Q: The target is Ubiquitin-like domain-containing protein: MCKDSRGMQDAEVALGRNQPLKKEKPKWKSDYPMTDGQLRSKRDEFWDTAPAFEGRKEIWDALKAAAHAFESNDHELAQAIIDGANITLPHGALTECYDELGNRYQLPVYCLAPPINMIEEKGDLETLDIPDPPPNSGHECQLRLRLSTGKDLKLMVRSMDTVYHMKRRLHAVEGVEPGSQRWFFSGRPLADKMKLEELKIPKDYVVQVIVSQPLANPTPVEN

The starting minibinder is: MLRNMRNFRKRLRKIRKHKLGPKKGRKRKEGLRVLLEFFKQTIENSLEAAEEALAKTEPDPAERKRKMKEAKEYRVQMEKEFAKAKAEYEEAFA

A: All structures and binding outcomes here are computed predictions, not measurements.

Q: The first step is V34Y. Val34, in binder helix 2, rests against the target's Asp61 and Ala65. Is the variant predicted to bind more strongly or more weakly than the start, our reference?

A: Far more weakly. No reliable pose emerges, probably because tyrosine is too bulky to fit against the target helix.

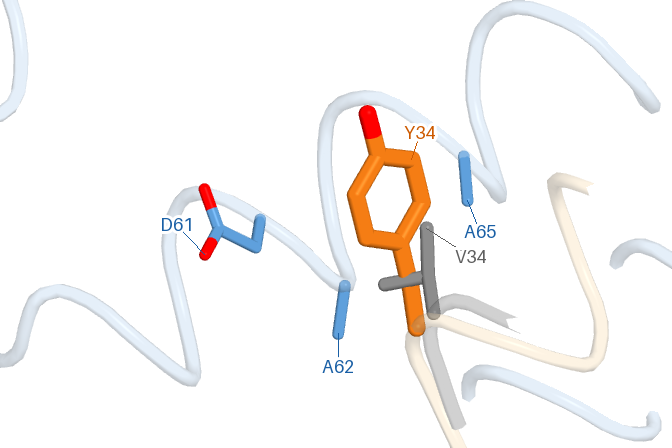
V34Y with target Asp61, Ala62 and Ala65, showing the old side chain in gray, the new in orange and target residues in blue. In every panel, a dashed line is a polar contact in that particular model; the text counts only contacts that most of the models share.

Q: Is V34G, at the same position, a predicted improvement?

A: No, a large setback, again without a dependable pose. Glycine has no side chain to pack, so the site seems to need something near valine's size.

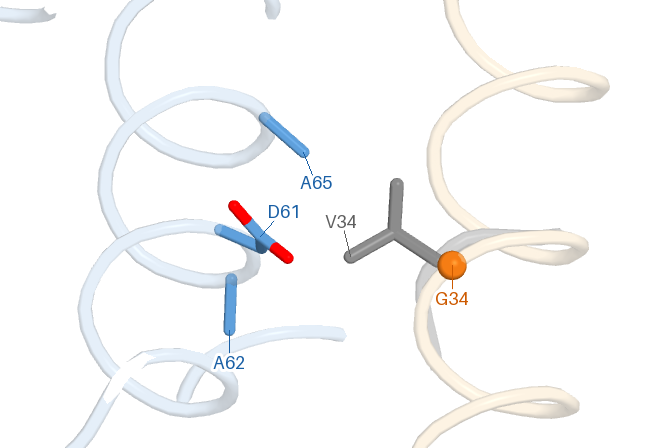
V34G laid onto the earlier pose, with target Asp61, Ala62 and Ala65.

Q: R3N and N4E come together in helix 1. Binder Arg3 has no steady contact, while Asn4 hydrogen-bonds to target Asn86 and the Gly84 backbone. Does predicted binding match, exceed or fall short of the reference?

A: It falls far short, with no clear placement. Glutamate cannot donate hydrogen bonds as asparagine does, a plausible cause, though neither edit is isolated.

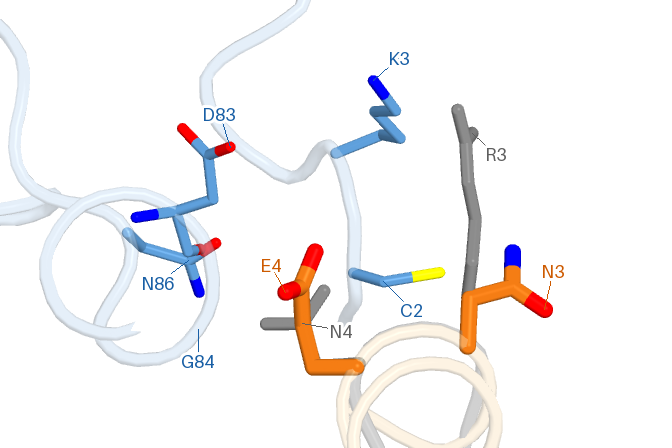
R3N and N4E on the earlier pose, with target residues including Gly84 and Asn86.

Q: L35S replaces a helix 2 leucine lying against target Gly84 and Ala85. Is binding expected to be stronger or weaker?

A: Much weaker, and the pose is uncertain. Small, polar serine probably cannot cover this nonpolar patch.

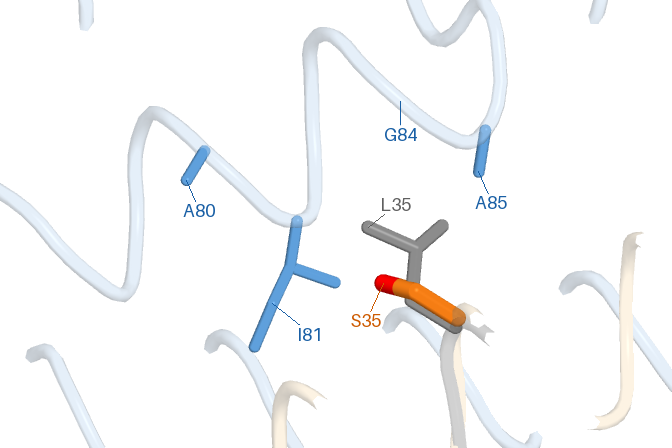
L35S on the earlier pose, with target Ala80, Ile81, Gly84 and Ala85.

Q: F39N changes a helix 2 phenylalanine that only grazes target Gly84. Does the prediction improve?

A: No, it is far worse, with no trustworthy pose. So slight a contact hardly explains that; the ring may support the binder's own fold.

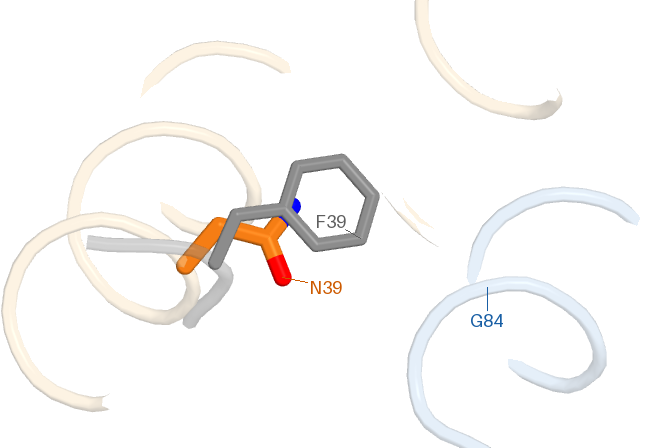
F39N on the earlier pose, with target Gly84.

Q: Next are G31M and Y74F. Gly31 in binder helix 2 brushes target Ala65 and Ile81, and Tyr74 in helix 3 brushes target Met1. How does predicted binding compare?

A: It falls far short, leaving the pose unresolved. Methionine may crowd a spot where glycine lets the helices approach closely, but Y74F could also contribute.

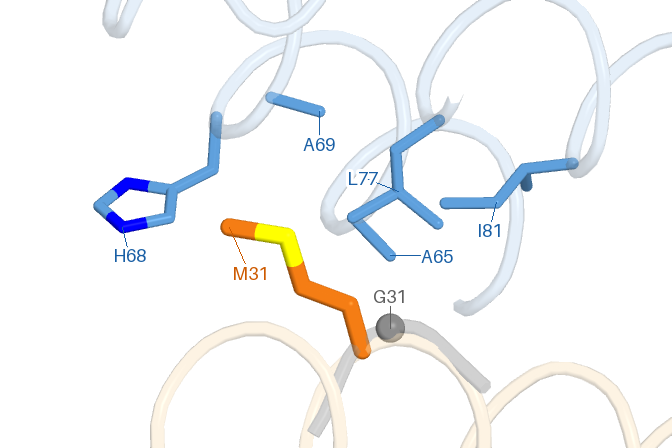
G31M with target Ala65, His68, Ala69, Leu77 and Ile81.

Q: G25R alters a helix 2 glycine with no steady target contact. Is modelled binding stronger or weaker?

A: Stronger, and this becomes the reference. Arg25 has no lasting target partner either, so contacts do not explain the gain. Replacing flexible glycine may steady the helix.

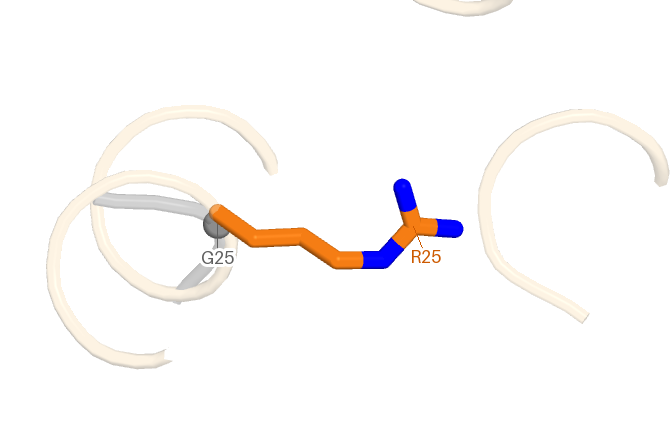
G25R, with no target residue near enough to draw.

Q: L35P replaces the leucine that now rests on target Gly84. Is that a predicted improvement?

A: No, a large loss, with no convincing pose. Proline likely distorts the helix while also giving up leucine's packing.

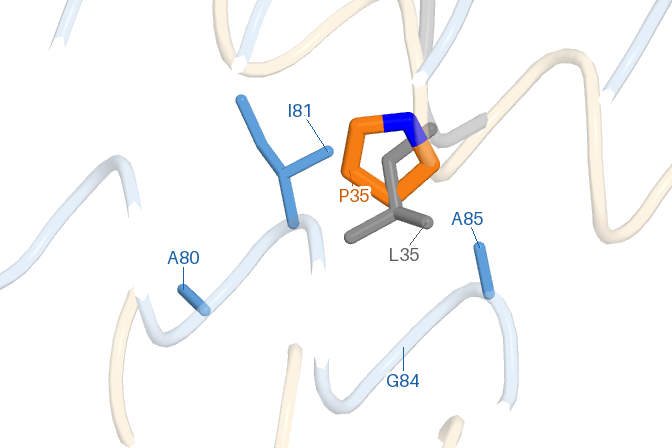
L35P on the earlier pose, with target Ala80, Ile81, Gly84 and Ala85.

Q: A49E changes a helix 2 alanine without a regular target contact. Does expected binding match, exceed or trail the reference?

A: It trails. Glu49 also makes no consistent contact, so the interface offers no explanation.

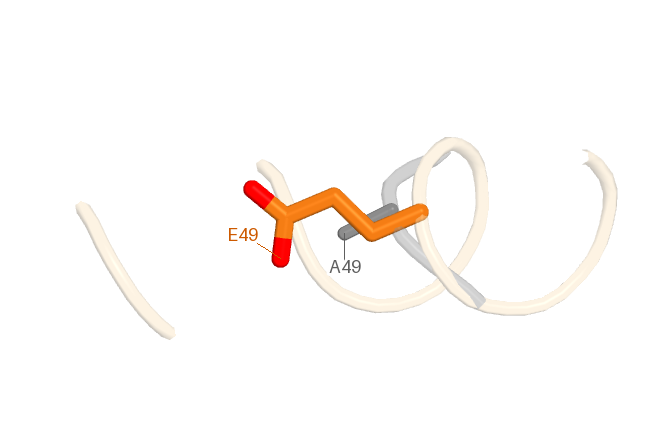
A49E, with no target residue near enough to draw.

Q: L32V shortens a helix 2 leucine that leans on target Leu77. Is the prediction stronger or weaker binding?

A: Far weaker. Val32 scarcely reaches Leu77, and binder Arg28 loses its salt bridge to target Glu76, although binder Arg11 gains contacts with target Gln79 and Asp83. Leucine's reach probably matters for hydrophobic packing here.

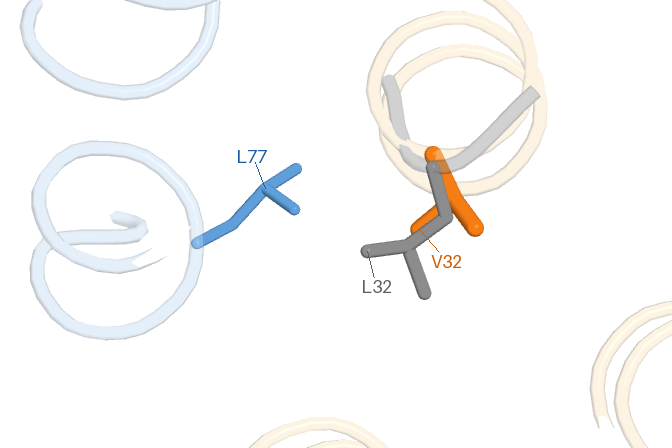
L32V with target Leu77.

Q: F39V returns to the phenylalanine that skims target Gly84. Is it predicted to improve on the reference?

A: No, it does far worse and cannot be placed reliably. With both asparagine and valine losing, the position seems to need bulk, and hydrophobicity alone appears insufficient.

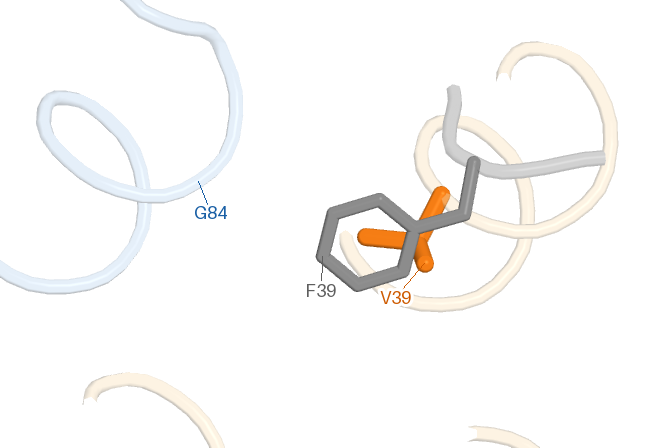
F39V with target Gly84.

Q: K27R replaces a helix 2 lysine that hydrogen-bonds to target Ser72. Does modelled binding hold, rise or fall?

A: It rises, and the edit joins the reference. Arg27 lies against target His68, Ala69, Ser72, Asp74 and Leu77, forming a salt bridge with Asp74. Its broad guanidinium group likely combines packing and charge pairing better than lysine's amine.

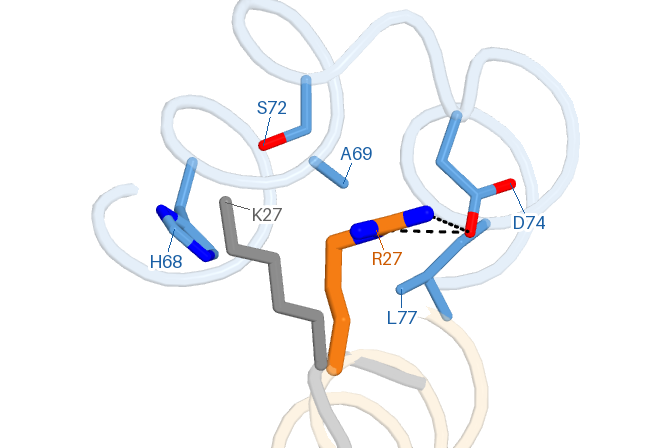
K27R with target His68, Ala69, Ser72, Asp74 and Leu77.

Q: F38Y adds a hydroxyl to a helix 2 ring nestled against target Glu58, Ile59 and Ala85. Is predicted binding stronger or weaker?

A: Weaker. Tyr38 hydrogen-bonds to target Glu100 and the Ala85 backbone and still touches Glu58 and Ala85, but loses Ile59. The new bonds apparently do not repay the lost hydrophobic contact.

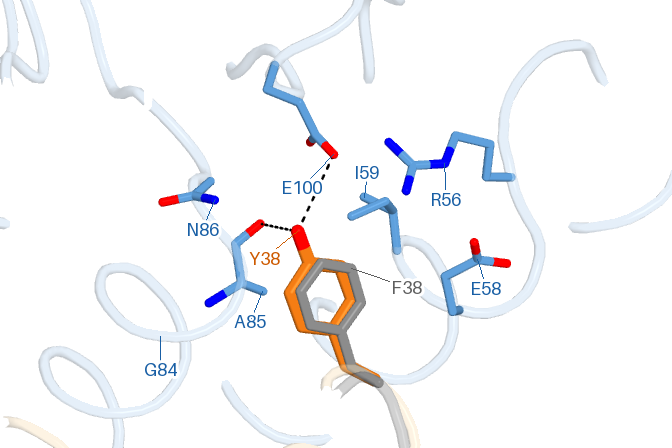
F38Y, with the old binder on the new pose and target residues including Glu58, Ile59, Ala85 and Glu100.

Q: N4L replaces the asparagine hydrogen-bonded to target Gly84 and Asn86. Is an improvement expected?

A: No, a large decline. Leu4 merely rests against Asn86 and the pose shifts. Binder Arg11 loses a salt bridge to target Glu76, and binder Val34 loses touch with target Ala62. Asparagine's hydrogen bonds probably help position the binder.

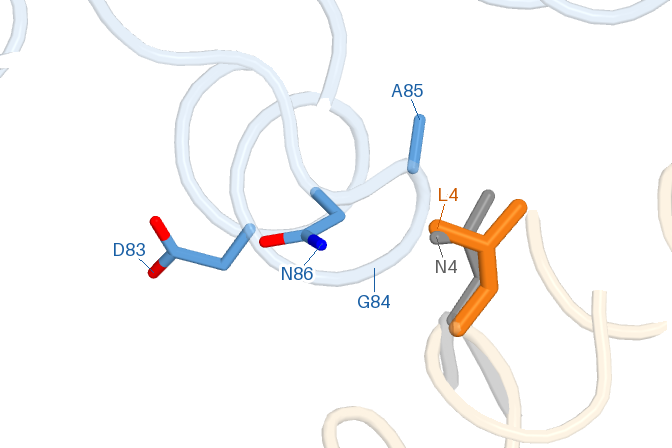
N4L, with the old binder on the new pose and target Asp83, Gly84, Ala85 and Asn86.

Q: L35Y changes the leucine now touching target Ile81, Gly84 and Ala85. Does predicted binding match, exceed or fall short of the reference?

A: It falls far short, without a credible pose. Tyrosine is probably too large. Together with serine and proline, it suggests a need for a medium-sized, helix-friendly hydrophobic residue.

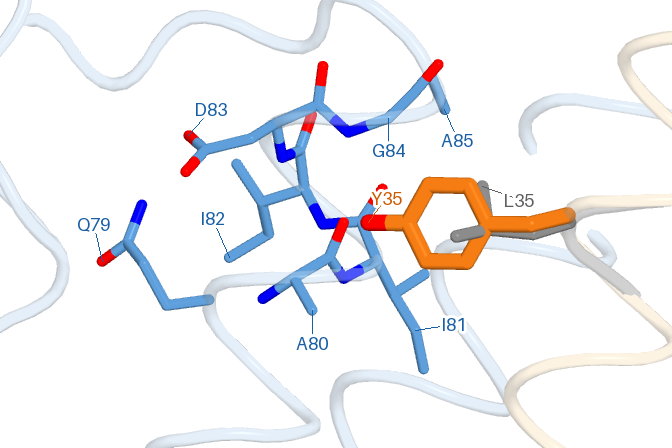
L35Y on the earlier pose, with target residues including Ile81, Gly84 and Ala85.

Q: R27K comes with Q41E. Binder Arg27 covers the patch around target Asp74, while Gln41 in helix 2 has no stable contact. Is expected binding stronger or weaker?

A: Much weaker. Lys27 keeps only target Ser72, Glu41 sits near target Glu58, the pose moves, and binder Arg11 loses its bridge to target Glu76. Lost arginine contacts and repulsion between the glutamates may both contribute.

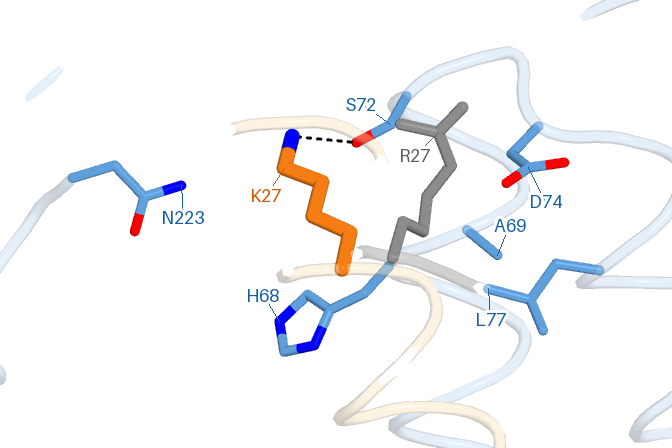
R27K with target residues including His68, Ser72, Asp74 and Leu77.

Q: Q41H is paired with R75K in helix 3. Neither old residue steadily touches the target. Is this a predicted improvement?

A: Yes, and both edits enter the reference. His41 packs against target Glu58 and hydrogen-bonds to it, while binder Lys75 has no steady partner. Binder Arg11 and Val34 lose their contacts with target Glu76 and Ala62, respectively. The histidine contact could explain the gain, but the edits are not separated.

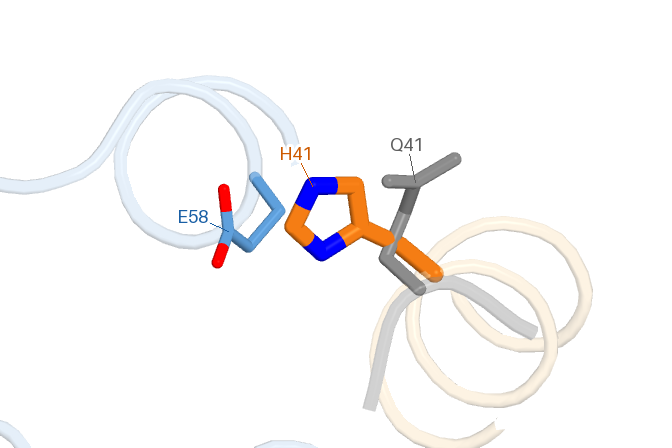
Q41H with target Glu58.

Q: R28A removes a helix 2 arginine that forms salt bridges with target Asp74 and Glu76 and touches Leu77. Does modelled binding hold, rise or fall?

A: It roughly holds, and the reference stays. Ala28 only grazes Leu77, but binder Arg27, Val34 and Leu35 gain packing against target Ala69, Ala62 and Ile81, respectively. That may compensate, or the salt bridges may add little.

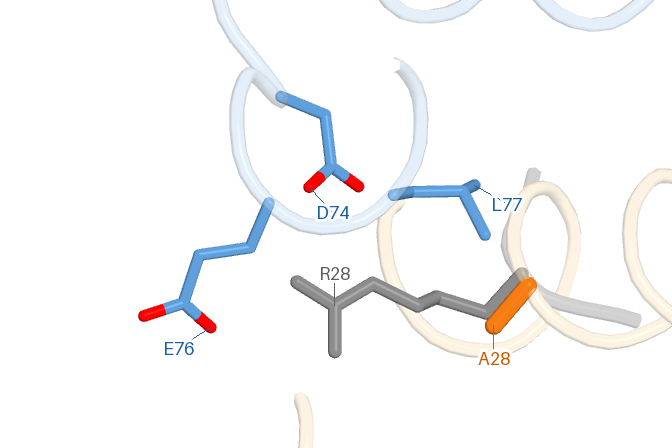
R28A with target Asp74, Glu76 and Leu77.

Q: Which design is best overall?

A: The one carrying G25R, K27R, Q41H and R75K, predicted to bind far better than the start: MLRNMRNFRKRLRKIRKHKLGPKKRRRRKEGLRVLLEFFKHTIENSLEAAEEALAKTEPDPAERKRKMKEAKEYKVQMEKEFAKAKAEYEEAFA

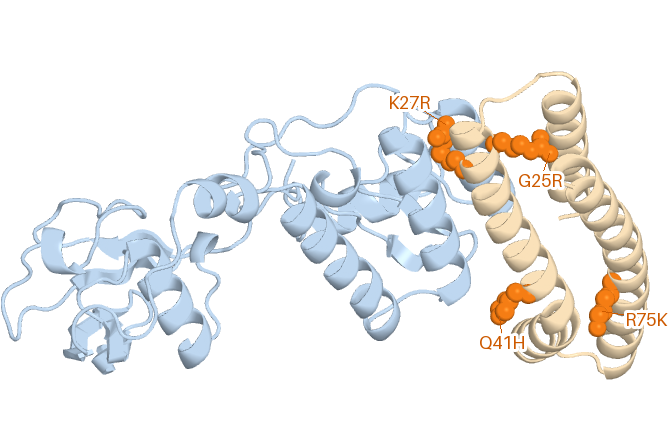
The final complex, with the target pale blue, the binder pale orange and side chains that differ from the start as orange spheres.

Q: What does this target want from a binder?

A: The predictions favor a closely fitted hydrophobic face on binder helix 2: Leu32 against target Leu77, Val34 against Asp61 and Ala65, Leu35 over Gly84 and Ala85, and Phe38 against Glu58, Ile59 and Ala85. They also favor keeping the binder's bulky Phe39 and, less certainly, its small Gly31.

Around that face, they favor binder Asn4 for hydrogen bonds to target Gly84 and Asn86, arginine at 27 for target Asp74, and possibly histidine at 41 for target Glu58. Arginine at 25 helps without steady contact, whereas arginine at 28 appears dispensable.

They disfavor shrinking or enlarging the fitted hydrophobic residues, proline at 35, a hydroxyl at 38, leucine at 4, glutamate at 49 and, probably, a negative charge beside target Glu58.